The target is a FliG C-terminal domain-containing flagellar motor switch protein from Candidatus Woesebacteria.

Target sequence: MNGDSKKVKFEDLDLFSLLRLEHLSPEKKAERIAEIQAIVMNNFFLDDLAKLLSEEDMKKFDNLAKDPAKSGELEEFLRSKVPELDRIIFEKMLTAKREIVRQNIKTRLDINEKESGDRDVQTNKQRMDALAQEKEKLEKILSSIETDDWETASNLIVTL

Starting minibinder sequence: MKTKREKRLKNLQGAISDWQKIYVAMFEILLTGGSPDSLKKSKTRKELRKEILKELKKLAKTDPKARAAYEKFKKSF

Structure prediction before any mutation:
């Protein structure tokens, strides 16, 4: 399996490499991971869980959640009602990872477009040519992400 | 004056803190490019915890933040 595949799997790619943030200290990377984890888990328990539980079960969850002493009972209840709990949360994190990378590329495109509209920049042919080349690369990265082609996307991202 | 959402979030932080540690470790693996295939196939909490430890230990060889996550997770249970 691993030795025969030439394709790059998105889940195996390092987020900080995909964001061109590999230079951050381990402490800064850990802070970023904690931020992402908090957002994903909060959205899951506040929004997604209501889609997985009946109204009755959601009420019971909310009542159990009010009492920290019932943490074990809350976990048992939730796992009994959502057998795939861990896998579902994992998939939510994978989705968040993908979206973070996609939004980063969109932000780079927005910055490129804003700079291309600057009157001082527009009189500089060398700068305008560089911006056009960057835009083409960013658009190809974004298109590759949209078609789940991470071999192309990751190969282009490392040249940013 | 807090919203219903903010109040629920505060309650959750107290209620799920101990078992949330599995998910923090899972996120470390996923975000640093560790191999998640065995995690996705785990069917029990005990099996999942075992696979998380195994994968974090591999990442810890070369990644200081993964080393810290491994030691923290190892001590959590």
């Amino acid at each position: 399996m691993n030795g025969d595949s030439k394709k790059v799997k998105f889940e195996d790619l390092d987020l900080f490499s995909l964001l061109r943030l590999e230079h951050l200290s381990p402490e800064k990377k850990a802070e970023r991971i904690a931020e992402i984890q908090a957002i994903v888990m909060n959205n899951f328990f506040l929004d997604d869980l209501a889609k997985l539980l009946s109204e009755e079960d959601m009420k019971k969850f909310d009542n159990l959640a009010k009492d920290p002493a019932k943490s074990g009972e809350l976990e048992e209840f939730l796992r009994s009602k959502v057998p795939e709990l861990d896998r579902i949360i994992f998939e939510k994190m994978l989705t968040a990872k993908r979206e973070i990378v996609r939004q980063n590329i969109k932000t780079r495109l927005d910055i490129n477009e804003k700079e291309s509209g600057d009157r001082d920049v527009q009189t500089n042919k060398q700068r305008m040519d560089a911006l056009a080349q960057e835009k083409e690369k960013l658009e190809k990265i974004l298109s590759s992400i949209e078609t789940d082609d991470w071999e192309t996307a990751s190969n282009l991202i490392v040249t940013l | 004056m807090k919203t219903k959402r903010e109040k629920r979030l505060k309650n959750l932080q107290g209620a799920i803190s101990d078992w949330q540690k599995i998910y923090v470790a899972m996120f470390e693996i996923l975000l640093t490019g560790g191999s998640p295939d065995s995690l996705k196939k785990s069917k029990t909490r005990k099996e999942l915890r075992k696979e998380i430890l195994k994968e974090l230990k591999k990442l810890a060889k070369t990644d200081p933040k993964a080393r810290a996550a491994y030691e923290k997770f190892k001590k959590s249970f």

All structures and binding outcomes here are computed predictions, not measurements.

## Candidate 1

Carrying L to M at position 12, G to R at 33, R to K at 45 and L to A at 48, the binder is predicted to be far weaker than the starting design, which remains the template for further mutations. Originally, binder L12 rests against target F45, L46 and F61, R45 pairs with target E75, and L48 meets target D86. The candidate has no reliable docking arrangement, so no single mutation can be blamed.

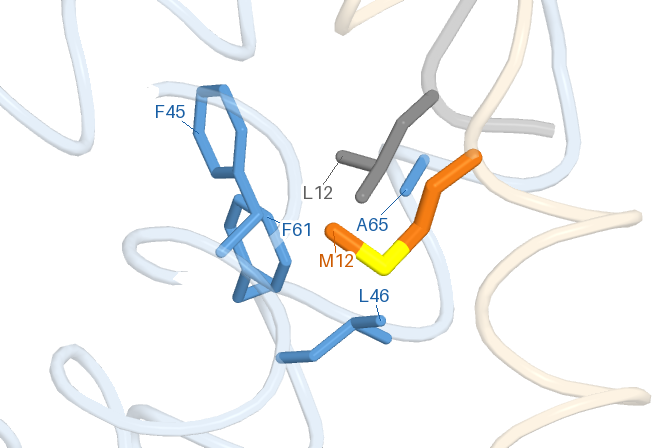
L to M at position 12 near target F45, L46 and F61, with old side chains gray, new ones orange and target residues blue. The close-ups each come from a single predicted structure, whose polar contacts are dashed; the text follows the consensus of the predictions, so the two can differ.

## Candidate 2

D to E at position 37 has essentially no predicted effect on binding, and the template stands. Both acids, in the binder's second helix, form a salt bridge with target K9 and lie near the like-charged target E11.

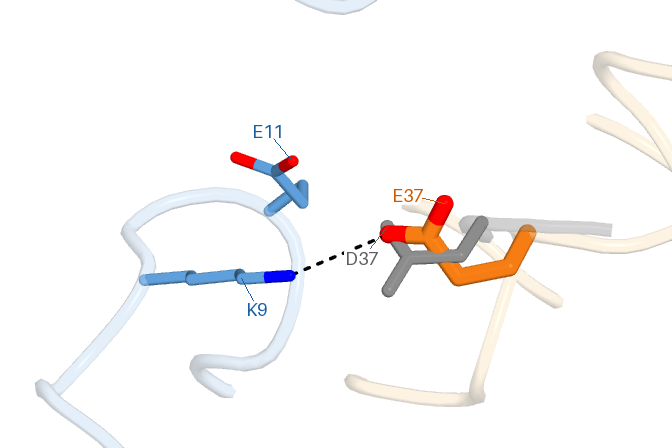
D to E at position 37, with target K9 and E11.

## Candidate 3

According to the model, combining R to W at position 5, E to Y at 28 and L to V at 31 likely diminishes binding. Within the binder's first helix, W5 gains hydrophobic contacts but forfeits the salt bridge to target D47, while Y28 settles against target I33. The shorter V31 no longer reaches target I36, M93 or K97. Either loss could contribute, and the template is retained.

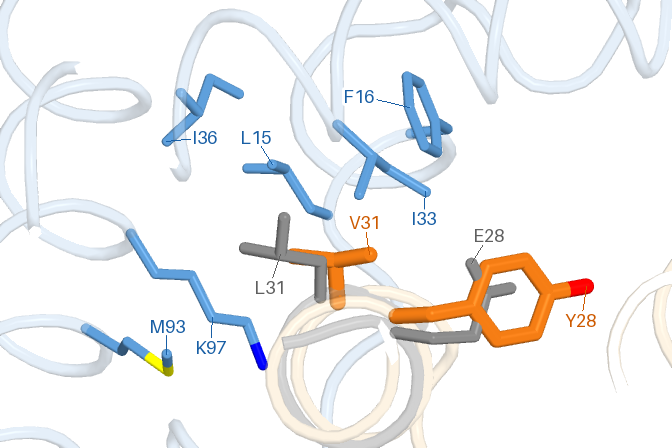
L to V at position 31 and E to Y at 28, with target L15, I33, I36, M93 and K97.

## Candidate 4

Compared with the template, the binder carrying E to L at position 28, L to W at 31 and P to F at 36 shows a large predicted loss of affinity and is set aside. Binder W31 exchanges target M93 for I100, loop residue F36 keeps target F90 but loses E11, and L28 only grazes target I33. These modest shifts do not explain so large a drop.

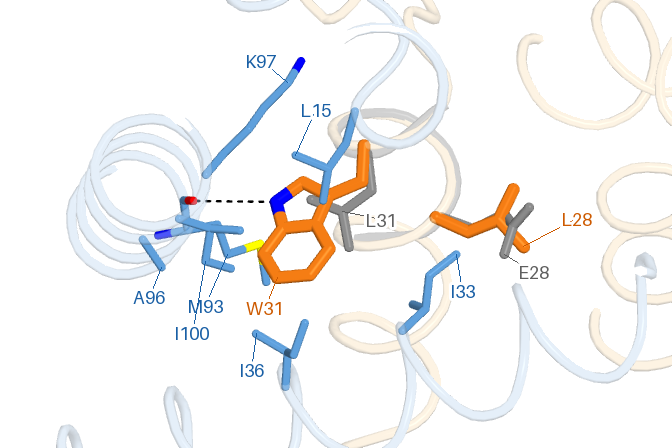
L to W at position 31 and E to L at 28, with target I33, I36, M93 and I100.

## Candidate 5

Following L to T at position 12, the complex shows impaired predicted binding, so leucine stays. Binder T12 still meets target F45 and F61 but loses L46, and the binder shifts on the target. A short, polar side chain probably suits this hydrophobic patch less well.

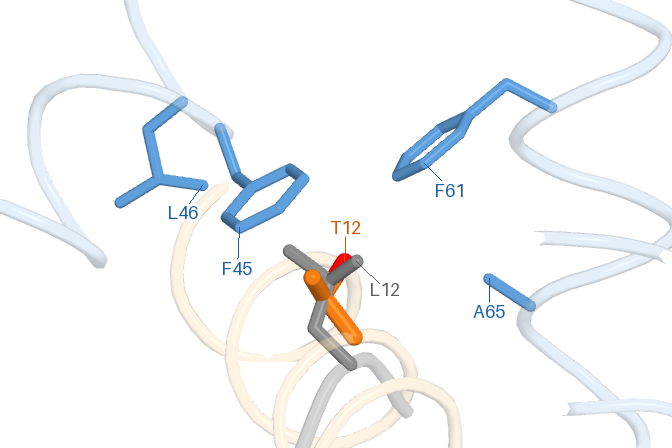
L to T at position 12, with target F45, L46 and F61.

## Candidate 6

The effect of N to Q at position 11, T to R at 32 and P to T at 36 is to raise predicted affinity, making this the new template. Binder Q11 reaches target A65 as well as K66, R32 lies against target I33, which threonine only brushed, and T36 keeps target F90 but loses E11. Binder Y23 also gains a hydrogen bond to target R79. This comparison cannot apportion the credit.

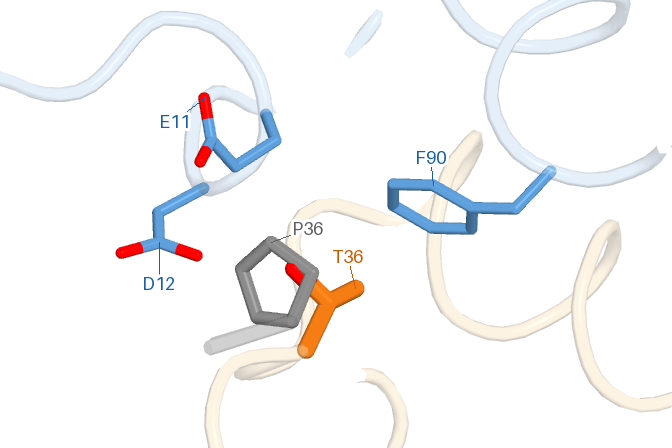
P to T at position 36, with target E11, D12 and F90.

## Candidate 7

Carrying Q to R at position 11, A to E at 15, S to N at 35 and D to Q at 37, the binder is expected to be far weaker than the template, which stands. Binder R11 and E15 lose their predecessors' close contact with target A65. Neutral Q37 hydrogen-bonds to target E11 but gives up the K9 salt bridge, while N35 remains peripheral. The drop may reflect several losses together.

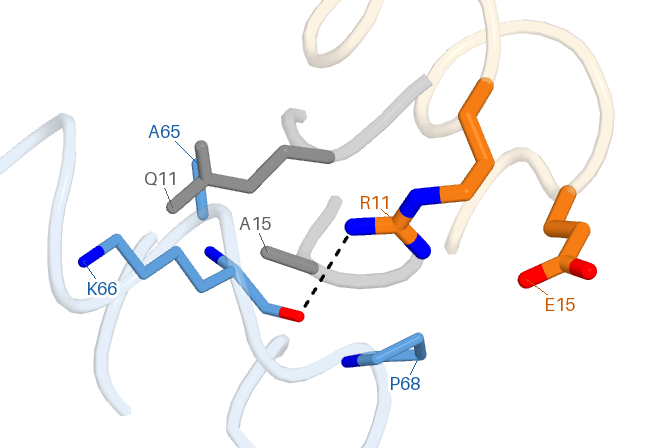
Q to R at position 11 and A to E at 15 near target A65, K66 and P68, with the old binder overlaid on the new pose.

## Candidate 8

I to L at position 16 sharply weakens predicted binding, so isoleucine stays. Binder L16 keeps target F45 and adds L74, while binder W19 loses a hydrogen bond to target S71 and other contacts along the helix rearrange. The contacts give no clear cause, but as both residues are hydrophobic and equal in size, branching geometry probably matters.

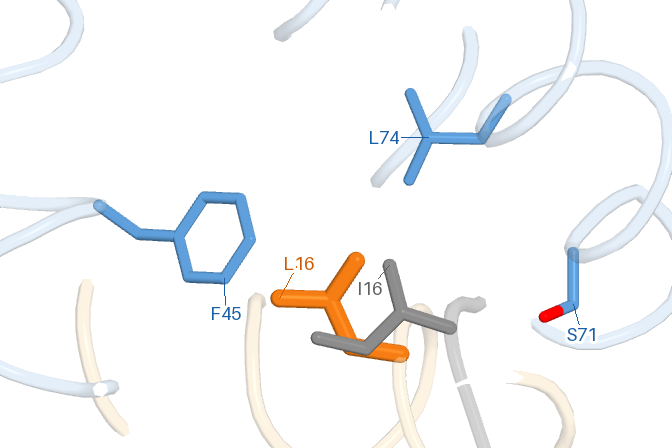
I to L at position 16, with target F45, S71 and L74.

## Candidate 9

In the model, combining R to Q at position 5, R to L at 8 and L to F at 48 likely diminishes binding severely, leaving the template unchanged. Binder R5 and R8 ordinarily form salt bridges with target D47 and D62, whereas L48 is marginal. No dependable complex emerges, plausibly because both charges are removed.

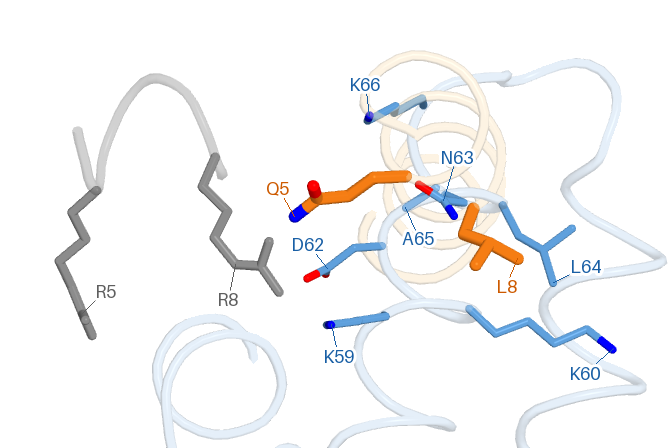
R to L at position 8 and R to Q at 5 near target D62 and A65, with the variant overlaid on the earlier pose.

## Candidate 10

Compared with the template, the binder carrying F to L at position 27 shows a predicted gain in affinity and replaces it. Binder L27 keeps target Q37, V40 and M93 but releases M41 and I89, while binder Y23 and M26 now reach target M93. The smaller side chain may let its neighbors settle closer.

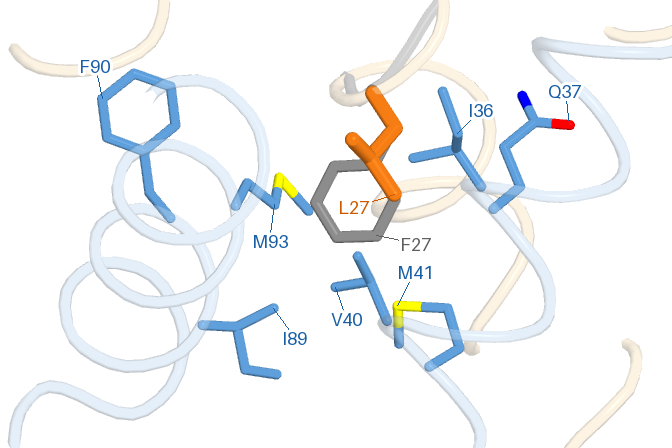
F to L at position 27, with target Q37, V40, M41, I89 and M93.

## Candidate 11

Following Q to Y at position 11, A to V at 15, E to A at 28 and K to Y at 65, the complex shows greatly impaired predicted binding, and the template is kept. Binder Y11 stays peripheral, and V15 adds contacts with target P68 and S71. Binder A28 loses a hydrogen bond to target Q37, and Y65, in the fourth helix, loses target E27. Lost polar interactions or crowding at position 15 could contribute.

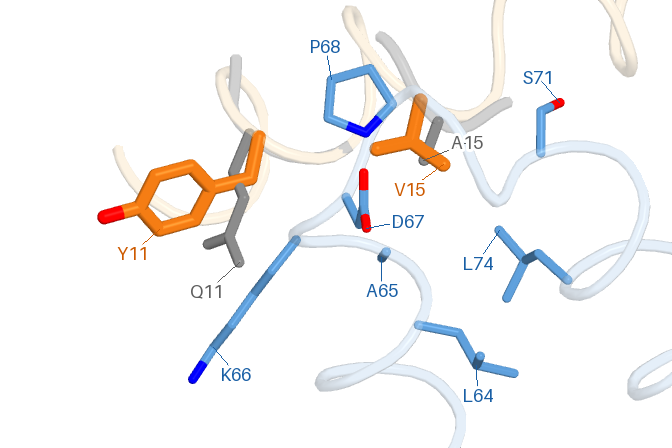
A to V at position 15 and Q to Y at 11, with target A65, P68 and S71.

## Candidate 12

The effect of K to R at position 40 is to leave predicted affinity about the same, so lysine stays. Either residue, in the binder's second helix, pairs with target E11 and leans on target F90, suggesting that any long, positive side chain serves.

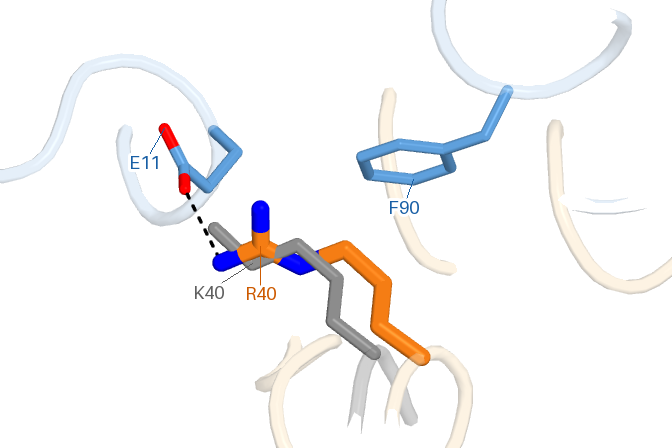
K to R at position 40, with target E11 and F90.

## Candidate 13

Carrying R to Q at position 8, D to N at 37 and R to K at 45, the binder is predicted to be far weaker than the template and is discarded. The original residues form salt bridges with target D62, K9 and E75, respectively. Neutralizing positions 8 and 37 may explain why the model cannot place the binder reliably, although K45 also appears in the similarly unresolved candidate 1.

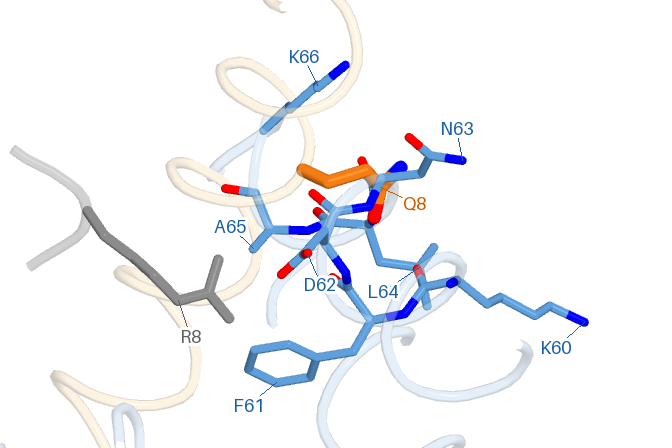
R to Q at position 8 near target F61 and D62, with the variant overlaid on the earlier pose.

## Candidate 14

R to Y at position 5 greatly weakens predicted binding, so arginine stays. Binder Y5 keeps target L46 but loses the hydrogen bond to N43 and the salt bridge with D47. This points to a need for positive charge, consistent with the neutral replacements in candidates 3 and 9.

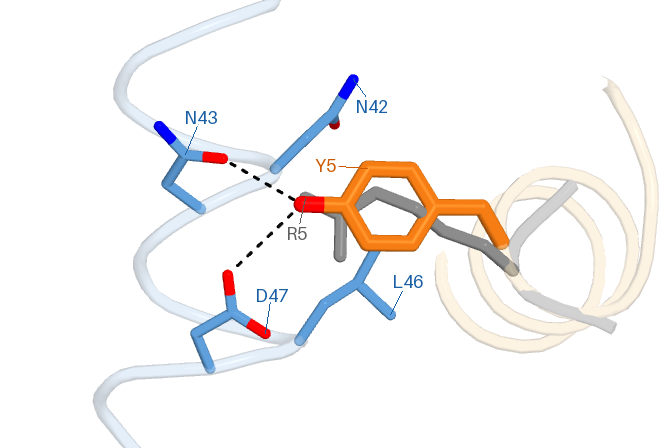
R to Y at position 5, with target N43, L46 and D47.

## Candidate 15

According to the model, R to T at position 32 likely diminishes binding, and the template keeps arginine. Binder T32 only skims target I33, which arginine's long stem lies against, and binder K65 changes partners. This reversal suggests that R32 contributes to the predicted gain in candidate 6.

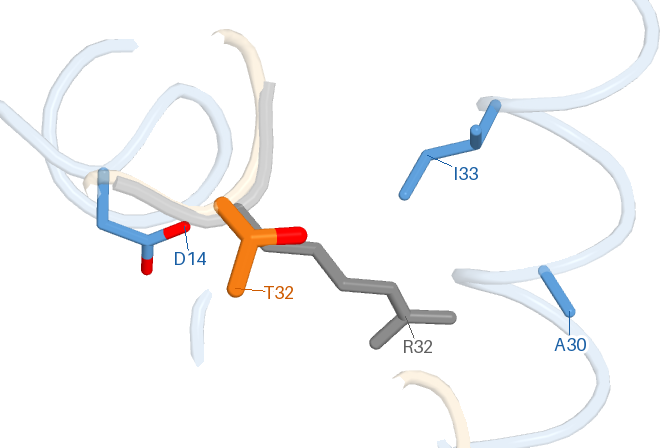
R to T at position 32, with target D14, A30 and I33.

## Candidate 16

Compared with the template, the binder carrying A to L at position 15, I to F at 16, V to Q at 24 and G to Y at 33 shows a large predicted loss of affinity and is dropped. In the template, binder A15, I16 and V24 meet target A65, F45 and Q37, respectively, while G33 is marginal. Every replacement is larger, so crowding is plausible, but there is no trustworthy bound structure to check.

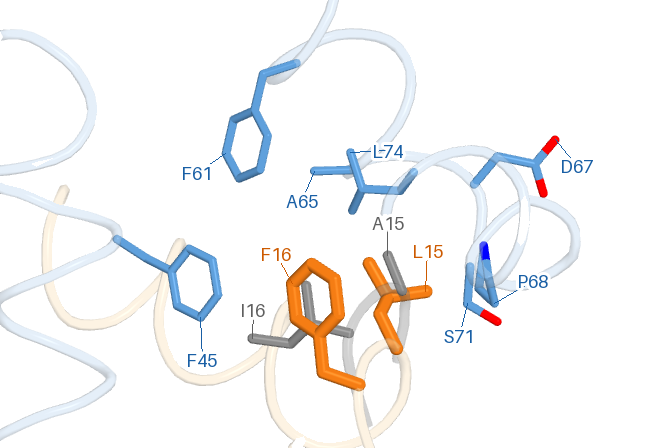
A to L at position 15 and I to F at 16, with target F45, A65 and L74.

## Candidate 17

Following L to M at position 9, D to K at 18, W to L at 19 and V to K at 24, the complex shows improved predicted binding, and all these mutations are kept. Binder M9 adds target F45 to N42 and L46, and K24 adds target M41 while keeping its backbone hydrogen bond to Q37. Binder L19 retains target F45 and E75 but releases L78 and L85, and position 18 has no stable partner before or after. The flexible M9 and K24 may fit better, but neither is tested alone.

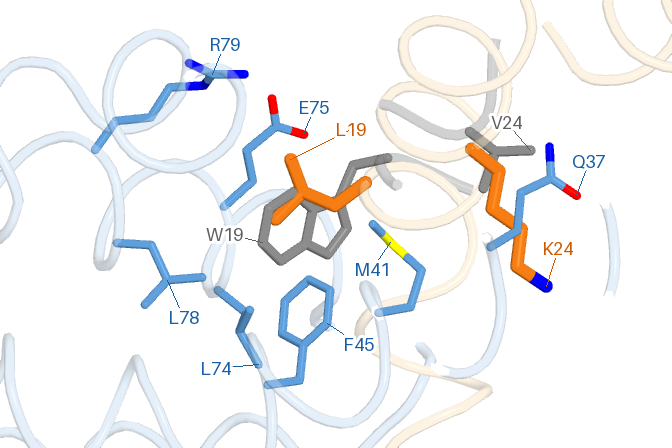
W to L at position 19 and V to K at 24, with target Q37, M41, F45 and E75.

## Final design

Candidate 17, which inherits the mutations of candidates 6 and 10, is the best overall and is predicted to bind far better than the starting design.

Final sequence: MKTKREKRMKQLQGAISKLQKIYKAMLEILLRGGSTDSLKKSKTRKELRKEILKELKKLAKTDPKARAAYEKFKKSF

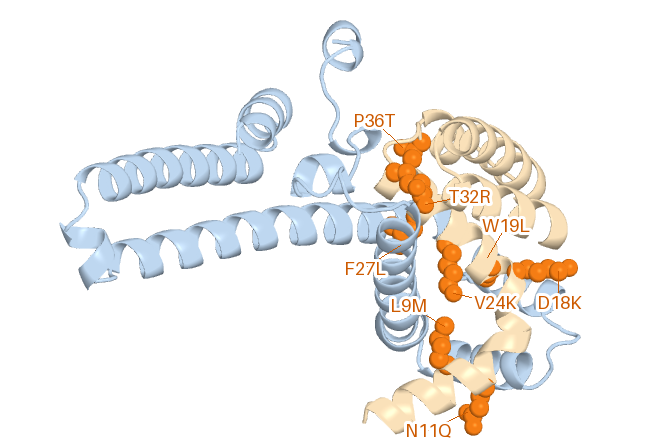
The final complex, with the target pale blue, the binder pale orange and side chains that differ from the start as orange spheres.

The predictions favor a first helix that presents well-fitted hydrophobic side chains to two target patches. Binder M9, L12, I16 and L19 cover the patch formed by target F45, L46 and F61. Binder Y23, M26, L27, L30 and L31 cover the region around target I36, V40, F90 and M93, with Y23 also hydrogen-bonding to target D86. Single mutations support leucine at 12 and 27, isoleucine at 16, and arginine at 32 against target I33.

Around these patches, the predictions favor complementary charges, most clearly binder R5 opposite target D47. Binder R8 and R45 pair with target D62 and E75, although neither is tested alone. Position 37 accepts either acid opposite target K9, and position 40 accepts lysine or arginine opposite target E11.

The changes to avoid are removing these charges, placing a short polar residue at 12 or 32, and altering the branching at 16. Enlarging A15 or G33 and replacing L31 also look unfavorable, though only in combination with other mutations.